# Side-chain edits in a nanobody modelled against dTDP-4-dehydrorhamnose 3,5-epimerase

A protein surface built largely from loops poses a mixed chemical problem: exposed backbone carbonyls and amides need hydrogen-bond partners, while the nonpolar side chains between them need to be covered. The site considered here, on a dTDP-4-dehydrorhamnose 3,5-epimerase from the Bacteroidota/Chlorobiota group, was of this kind, and the binder was a 115-residue nanobody. Nothing was measured in a laboratory; every structure was computed, and each effect was judged from the predicted interface.

Target sequence: MNIIRTKIDGVLILESQLFRDNRGFFAELLNQKELDANSIDFKILQVNHSLSTQMGTLRGLHFQIKPFQQKKIVCCPKGVLFDVAVDLRPQSPSFLQYLTFVMVGSENHIDSIGSLANIPNDYIIHFPNKVLIPDGFAHGFLTLTPNSEILYLLDNFYSKECERTIRYDDPNINIQWPNLGRNFILSEKDKNAPYFVNFDISELL

Starting nanobody sequence: QVQLVESGGGLVQAGGSLRLSCAASGFTSDPLLMAWYRQAPGKEREWVAAIFVLEGITKYADSVKGRFTISRDNAKNTVYLQMNSLKPEDTAVYYCYVKHNRPYWGQGTQVTVSA

Structure prediction before any mutation:
Amino acid sequence: MNIIRTKIDGVLILESQLFRDNRGFFAELLNQKELDANSIDFKILQVNHSLSTQMGTLRGLHFQIKPFQQKKIVCCPKGVLFDVAVDLRPQSPSFLQYLTFVMVGSENHIDSIGSLANIPNDYIIHFPNKVLIPDGFAHGFLTLTPNSEILYLLDNFYSKECERTIRYDDPNINIQWPNLGRNFILSEKDKNAPYFVNFDISELL
Amino acid sequence: QVQLVESGGGLVQAGGSLRLSCAASGFTSDPLLMAWYRQAPGKEREWVAAIFVLEGITKYADSVKGRFTISRDNAKNTVYLQMNSLKPEDTAVYYCYVKHNRPYWGQGTQVTVSA
């Protein structure tokens, strides 16, 4: 497993091998021995999987506060998606800076999304490669193909009481989401989420 | 070229006041957020106060609420930190922070509060 540091401290790209033959592929998505060998403090407590049937589905920006803060390892097995991690750590030199990833599934090609293949991004992540997002970050994504999937490996449990959502178009974070020529599809919860100014900074890590 | 220049630091007696200034230049538009951080010797840098420029909303760390006031000049190029009722615990290097298209940091100004 290869570890690549991104330009935001604590956000890591985890590279793994994909073994292909005429039957398909095999990948070891996560190996605790390799995490430990690289001094990555992460133990899986919950695994989530989502399928978004429509292109232009947006989920986020989500995080959890203490004591249910989460590190996340995110992976895209199918589809193409625009993934975002926002640094919400008030003492961080990158506070309110974000990173963008174009995540590409095993059978998908970035060229298959036409002009969207040229959207600005910080990193391109091909399955089975993954992104580790530390505690104190908000996470969200926008699907660029139908039937896009994301796999979450989480080091803490879901807590309804600790879950927080920041509206995706927050003017102070100012994420430059791709223009798809259509309205994004969001849940009512995500669509009606508060802006960052309504959060207590002292609640953040 | 973007530059942040802090000034107004110095030595002051406990209970006294100082006003820090951060002159921001080289931006083509208003920043999104301006803030002050501080770092005491042997400690990590900590957030002190912030102003959300579009909303005009100010926020403060609990340790400074009621004593410090962040404000912005009408000319929109300078952010201030008015520090009143200073304590020895306020001794630190104070840094200006500006979020525009990305974060920018000043070089810092020393504040020393003597007992």
């Amino acid at each position: 497993m290869n570890i690549i540091r991104t330009k935001i401290d604590g956000v890591l790209i985890l590279e793994s091998q994909l073994f292909r033959d005429n039957r398909g592929f095999f990948a070891e998505l996560l190996n605790q021995k390799e995490l430990d060998a690289n001094s990555i403090d992460f133990k899986i407590l919950q695994v989530n999987h989502s399928l978004s049937t429509q292109m232009g589905t947006l989920r986020g920006l989500h995080f959890q506060i203490k004591p249910f803060q989460q590190k996340k390892i995110v992976c895209c097995p199918k589809g193409v998606l625009f993934d975002v991690a926002v640094d919400l750590r008030p003492q961080s030199p990158s506070f309110l800076q974000y990173l963008t990833f174009v995540m590409v599934g095993s059978e998908n090609h970035i060229d298959s999304i036409g002009s969207l293949a040229n959207i600005p991004n910080d990193y391109i992540i091909h399955f089975p490669n993954k992104v580790l997002i530390p505690d104190g970050f908000a996470h969200g994504f926008l699907t660029l193909t139908p039937n896009s999937e994301i796999l979450y490996l989480l080091d803490n449990f879901y807590s309804k009481e600790c879950e927080r959502t920041i509206r995706y178009d927050d003017p102070n974070i100012n994420i430059q989401w791709p223009n798809l020529g259509r309205n994004f599809i969001l849940s009512e919860k995500d669509k009606n989420a508060p802006y960052f100014v309504n959060f207590d900074i002292s609640e953040l890590l | 070229q973007v530059q942040l220049v802090e000034s107004g630091g110095g030595l002051v007696q406990a209970g006294g006041s100082l006003r820090l200034s951060c002159a921001a230049s080289g931006f083509t538009s208003d920043p999104l957020l301006m803030a002050w951080y501080r770092q005491a010797p042997g400690k990590e840098r900590e957030w002190v106060a912030a102003i959300f420029v579009l909303e005009g909303i100010t926020k403060y760390a609990d340790s400074v609420k009621g004593r410090f006031t962040i404000s912005r000049d009408n000319a929109k190029n300078t952010v201030y930190l008015q520090m009143n009722s200073l304590k020895p615990e306020d001794t630190a290097v104070y840094y200006c922070y500006v979020k525009h298209n990305r974060p920018y940091w000043g070089q810092g100004t020393q504040v020393t509060v003597s007992a």

Residues were numbered sequentially along each chain, not by an antibody scheme. At the start, the binder's CDR2 lay against two target segments, the loop around N172 and the stretch from F196 to I201. CDR3 and the framework residues Y37, W47 and W105 met a third, from target P90 to Q97, with W47 also reaching target I201. Each variant was made from, and compared with, the best design up to that point, termed the reference.

## CDR1 and CDR2 beside the target's N172 loop

For the variant combining D30E and L33I in CDR1 with I57V in CDR2, the predicted strength of binding grew. Binder L33 had only grazed target L96, whereas I33 packed against target N172, and binder K99 gained a hydrogen bond to the backbone of target I173. V57 kept the contact that I57 had made with target V197, and neither residue at position 30 touched the target steadily. A better fit around the N172 loop was a plausible cause, although no single edit could be credited. This variant became the reference.

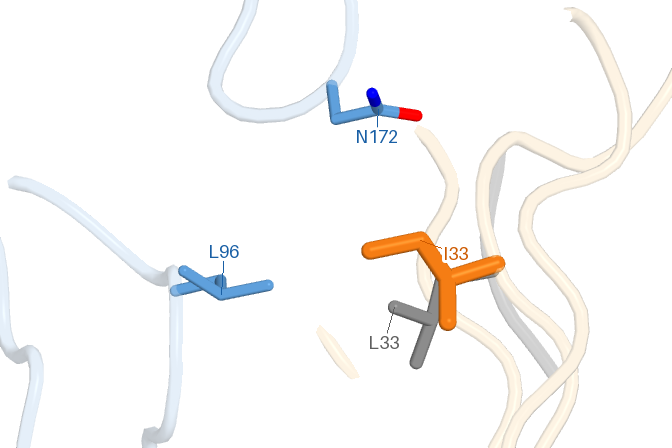
The L33I edit near target L96 and N172, with the old side chain in gray, the new one in orange and target residues in blue. Only one of the repeated predictions is pictured each time, with dashes for its possible hydrogen bonds; the description keeps to bonds found in a majority of the models.

As for I33F in CDR1 with L54V and E55D in CDR2, the binder ended up binding far worse in the model. F33 lay on target F95 and L96 instead of N172. V54 still touched target P171, but the shorter D55 lost the hydrogen bond to target N172 while remaining on V197. Binder L32 also left N172, and binder K99 lost its bonds to the backbone of target N172 and I173. New contacts from binder W47 to target Q91 and from K99 to target Q97 apparently could not offset the weakened hold on this loop, and the edits were dropped.

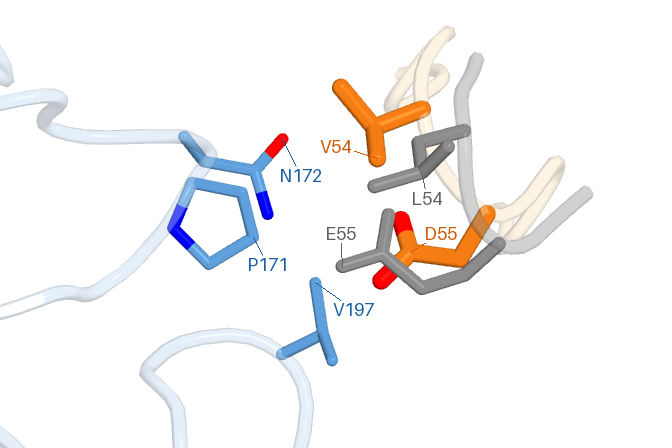
The E55D and L54V edits with target P171, N172 and V197.

Scoring F52D and L54P in CDR2 together with K99R in CDR3 suggested much poorer binding, and no reliable complex emerged. In the reference, binder F52 covered target N172, F196 and V197, L54 rested on target P171, and K99 bonded to the backbone of the same loop. A carboxylate on a largely nonpolar patch, a proline constraining CDR2 and a bulkier cation could each have been responsible.

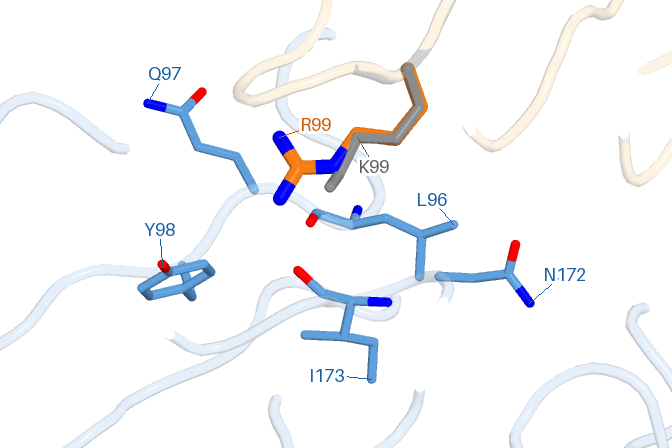
The K99R edit, with the variant laid onto the reference pose, near target L96, N172 and I173.

## The CDR3 face

Predicted binding of the target after K99Y alone deteriorated sharply, leaving no dependable pose to inspect. Binder K99 had packed against target L96 while hydrogen bonding to the backbone of target N172 and I173. Lysine suits such a site because its slender aliphatic chain ends in an ammonium group able to serve several carbonyls. A rigid tyrosine ring probably could not reproduce that arrangement, and lysine was retained.

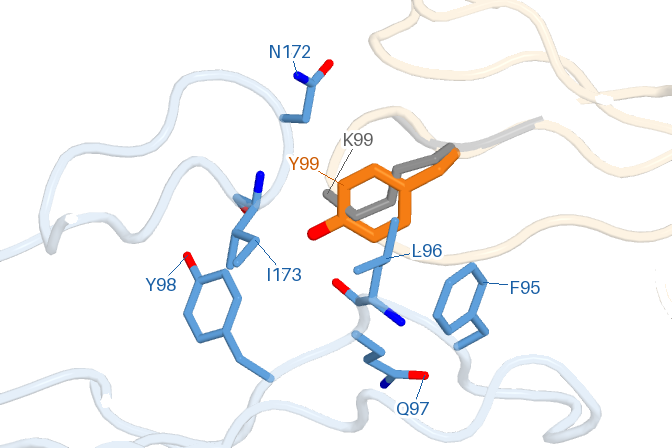
The K99Y edit, with the variant laid onto the reference pose, among target L96, Q97, N172 and I173.

For the Y97H variant, also in CDR3, the computed strength of binding shrank greatly. Binder Y97 had hydrogen bonded to the backbone of target F95, whereas H97 made no lasting contact, presumably because imidazole does not reach as far as the tyrosine hydroxyl. Binder V57 also left target V197, P103 left target S94, and K99 lost its bond to target I173. The reference was unchanged.

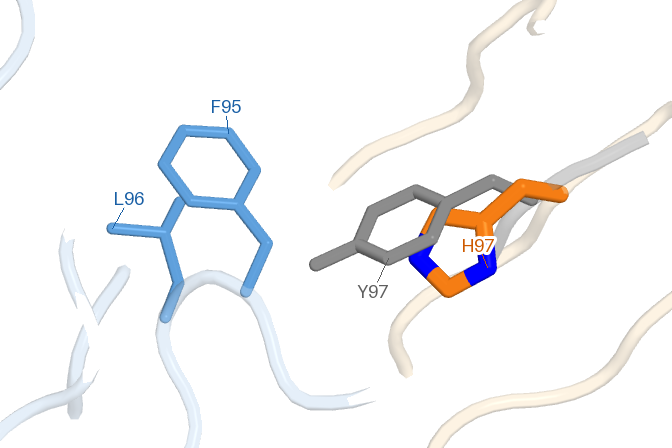
The Y97H edit beside target F95 and L96.

## Contacts across the three CDRs

As for L32N, F52E and P103N, one edit in each CDR, the binder was predicted to bind far worse and could not be placed with confidence. Binder L32 had packed on target N172, F52 on target N172, F196 and V197, and P103 on target S94 and Q97. All three nonpolar side chains had become polar or charged, which likely undermined this packing, but their separate effects were unresolved. None was kept.

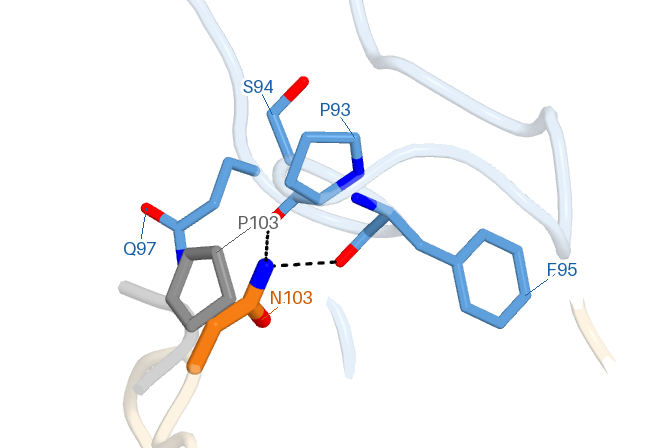
The P103N edit near target P93, S94, F95 and Q97.

Scoring the single CDR2 edit F52W suggested better binding to the target. W52 preserved the contacts of phenylalanine with target N172, F196 and V197 and added one with target I201. The larger indole probably covered more of this nonpolar patch while still bridging to the N172 loop. The edit was carried forward into a new reference.

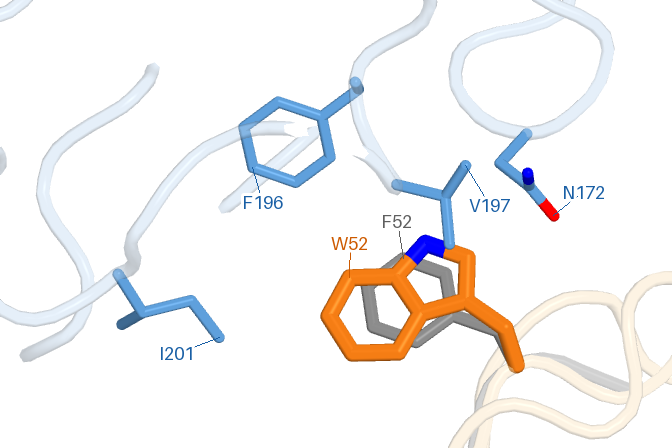
The F52W edit against target N172, F196, V197 and I201.

Modelled binding after L32D and I33L in CDR1 with K59R in CDR2 deteriorated markedly, and the binder found no credible pose. Binder L32 and I33 had both packed against target N172, and K59 had hydrogen bonded to the backbone of target V197 and F199. The edits thus altered charge and shape at one target segment and donor geometry at another, so the loss could not be assigned to any one of them.

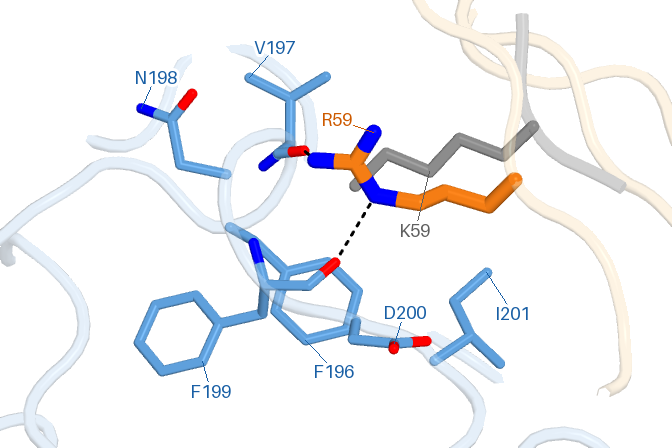
The K59R edit alongside the target stretch from F196 to I201.

For the variant carrying only K99R in CDR3, the predicted strength of binding fell steeply, again without a trustworthy complex. Arginine preserved the positive charge, so charge alone did not account for the preference for lysine. Its longer side chain and flat guanidinium group may have fitted poorly where binder K99 passed target L96 to reach the backbone of target N172 and I173. The reference stood.

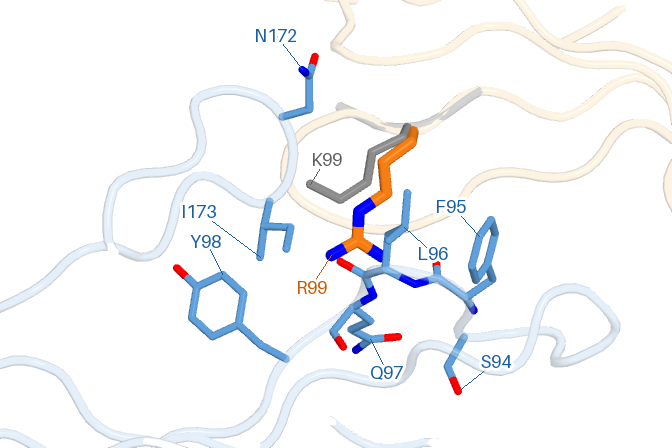
The K99R edit, with the variant laid onto the reference pose, near target F95, L96, N172 and I173.

As for L32V, V57L and Y97V, spread over the three CDRs, the binder ended up with far weaker computed binding and no well-defined placement. Binder L32 and V57 had packed on target N172 and V197, respectively, and Y97 had both packed on target F95 and bonded to its backbone. Valine cannot form that side-chain hydrogen bond, making position 97 a reasonable suspect in view of Y97H, though the other edits may have contributed. All were discarded.

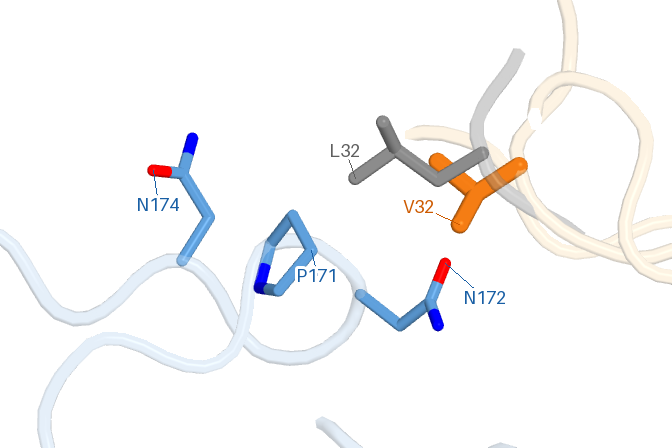
The L32V edit beside target P171, N172 and N174.

Scoring W52L in CDR2 with K99F and P103K in CDR3 suggested much poorer binding, with no convincing docked structure. The edits removed the binder's indole from target N172, F196, V197 and I201, eliminated the ammonium group that bonded to the target N172 and I173 backbone, and put a flexible cation where proline had met target S94 and Q97. Any of these could have mattered, and the reference was kept.

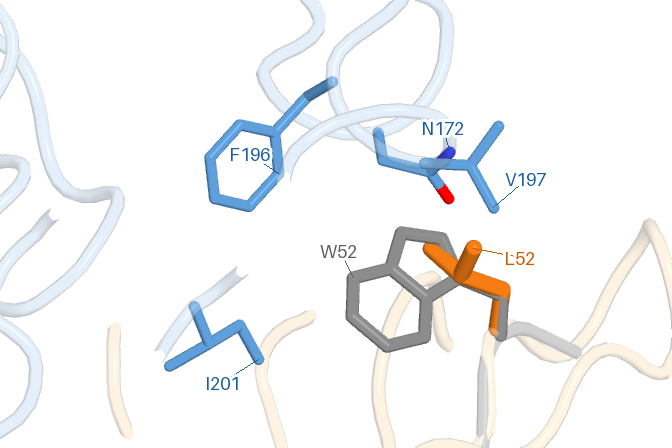
The W52L edit, with the variant laid onto the reference pose, against target N172, F196, V197 and I201.

## Individual side chains facing the three target segments

Predicted binding of the target after L32Y in CDR1 deteriorated. Like leucine, Y32 packed on target N172, and it also packed against and hydrogen bonded to target N174. However, binder W52 no longer touched target I201. The larger ring may have displaced the binder enough to trade nonpolar packing for a less valuable polar contact, and it was not adopted.

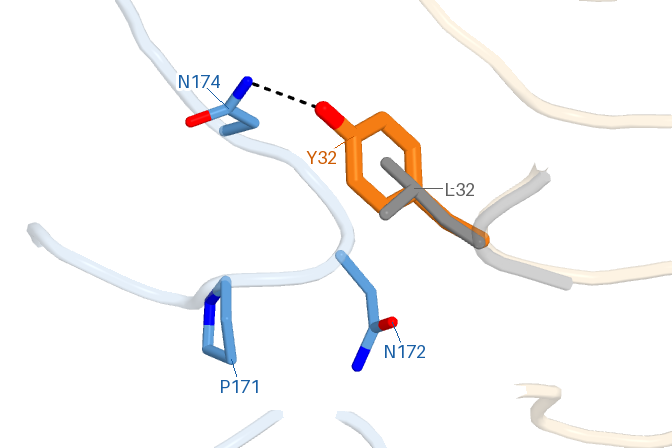
The L32Y edit with target P171, N172 and N174.

For the K59H variant in CDR2, the modelled strength of binding shrank greatly. H59 kept the hydrogen bonds to the backbone of target V197 and F199 and added packing on I201, but the pose shifted. Binder Y37, W47 and P103 gained contacts with target Q91, L205 and P93, respectively, while binder I33, W52 and L54 lost theirs with target N172, I201 and P171. The shorter histidine may have reached its partners only by pulling the binder out of position. Lysine stayed.

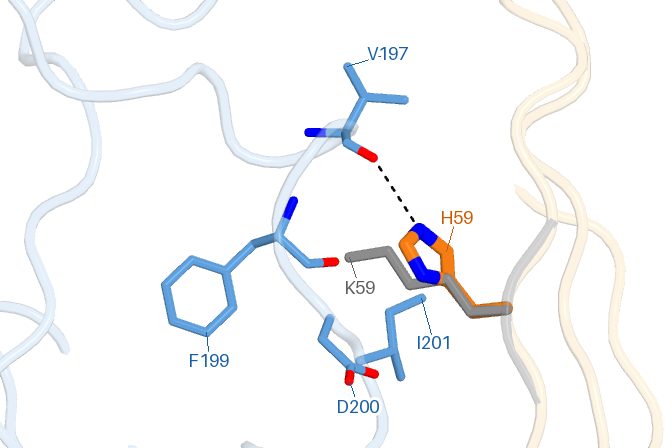
The K59H edit, with the reference binder laid onto the new pose, near target V197, F199, D200 and I201.

As for E55D alone in CDR2, the binder was expected to bind far worse, and its placement became uncertain. Binder E55 had hydrogen bonded to target N172 while packing on target V197. Aspartate has the same charge but one methylene fewer, so reach was the likely requirement. This agreed with the loss of the N172 bond in the earlier variant containing D55, and glutamate was retained.

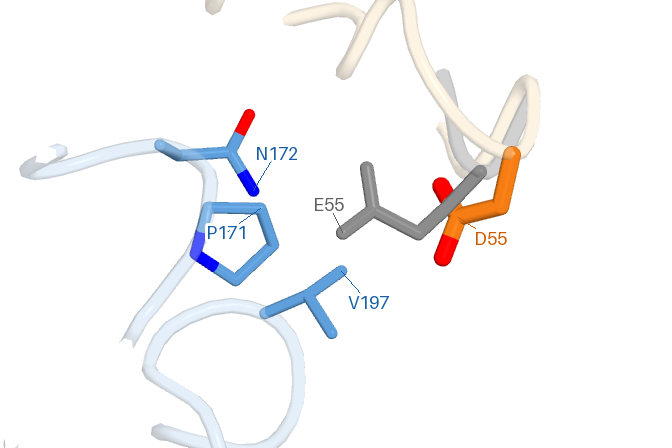
The E55D edit, with the variant laid onto the reference pose, near target P171, N172 and V197.

Scoring P103A in CDR3 suggested poorer binding to the target. Binder P103 had packed on target S94 and Q97; A103 kept only Q97, to which it added a hydrogen bond through its own backbone. Binder R102 also gained contact with target Q97, while L54 lost target P171. The proline ring may have helped both by covering S94 and by stiffening CDR3, and it remained in the reference.

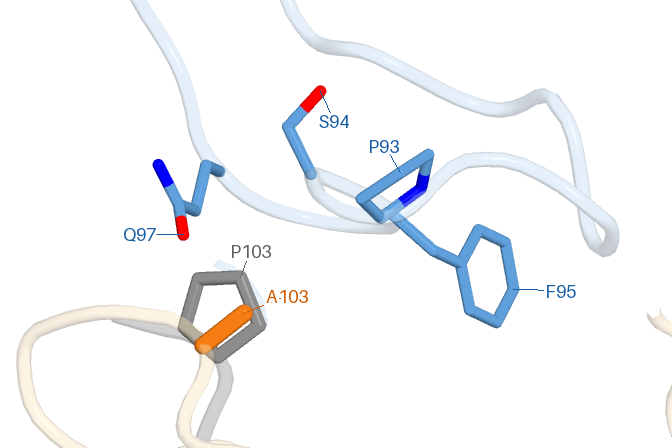
The P103A edit near target P93, S94, F95 and Q97.

Computed binding after W52L alone in CDR2 deteriorated severely, and no reliable pose was obtained. Leucine is hydrophobic but lacks the broad, flat face with which binder W52 had spanned target N172, F196, V197 and I201. Together with the advantage of tryptophan over phenylalanine, this suggested that the patch called for a large aromatic surface. Tryptophan was kept.

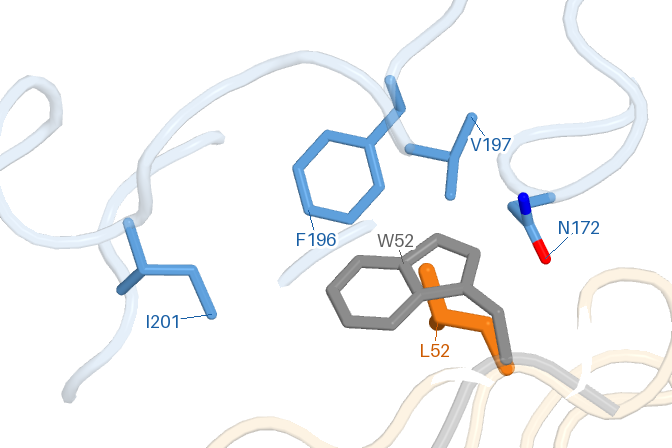
The W52L edit against target N172, F196, V197 and I201.

For the single K59R variant in CDR2, the predicted strength of binding shrank. R59 still bonded to the backbone of target V197 but no longer to that of F199, and binder L54 lost contact with target P171. As with histidine, a change in length and shape seemed to disturb the fit of CDR2, so lysine was retained. The decline was smaller than when K59R accompanied L32D and I33L, implying that one or both CDR1 edits had added to that loss.

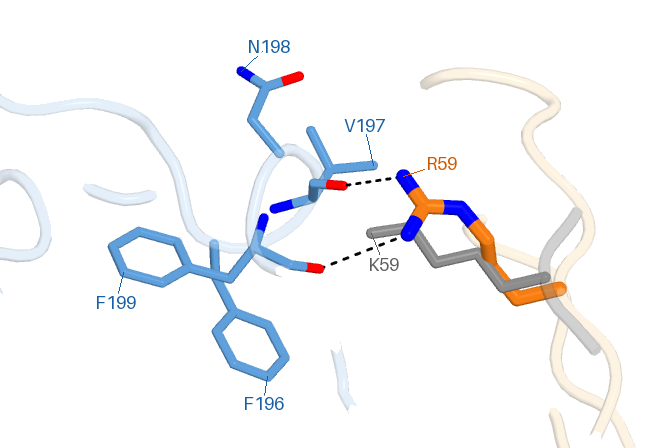
The K59R edit with target F196, V197, N198 and F199.

## The whole interface

The best design overall was the reference established by F52W, which also carried D30E, L33I and I57V. Its interface was modelled with confidence, and it was predicted to bind far better than the starting nanobody.

Final nanobody sequence: QVQLVESGGGLVQAGGSLRLSCAASGFTSEPLIMAWYRQAPGKEREWVAAIWVLEGVTKYADSVKGRFTISRDNAKNTVYLQMNSLKPEDTAVYYCYVKHNRPYWGQGTQVTVSA

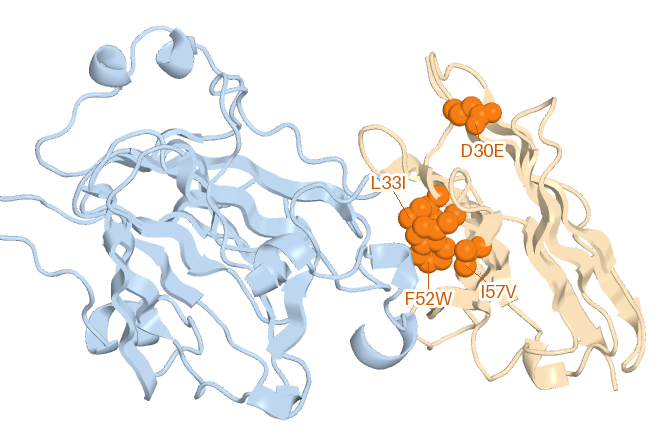
The final complex, with the target in pale blue, the binder in pale orange and the side chains that differ from the start as orange spheres.

The predictions favored a binder that held all three target segments at once. On the patch formed by target F196, V197 and I201, they favored a large aromatic at binder position 52, tryptophan over phenylalanine or leucine. They also favored four polar side chains of particular reach: binder K99 for the backbone of target N172 and I173, K59 for that of V197 and F199, Y97 for that of F95, and E55 for target N172.

Around these, the preferred design placed compact nonpolar residues: binder L32 and I33 on target N172, L54 on target P171, V57 on target V197, and P103 on target S94 and Q97. Of those positions, only 32 and 103 were edited singly. Framework Y37, W47 and W105 contacted target P90, I201 and P93, respectively, but were never varied.

The predictions disfavored shortening the side chains at binder positions 55, 59 and 97, replacing either lysine with arginine, and introducing tyrosine at 32 or 99. Preserving charge was not enough, and added contacts did not improve predicted binding when they came at the expense of those on the target's N172 loop or its nonpolar patch.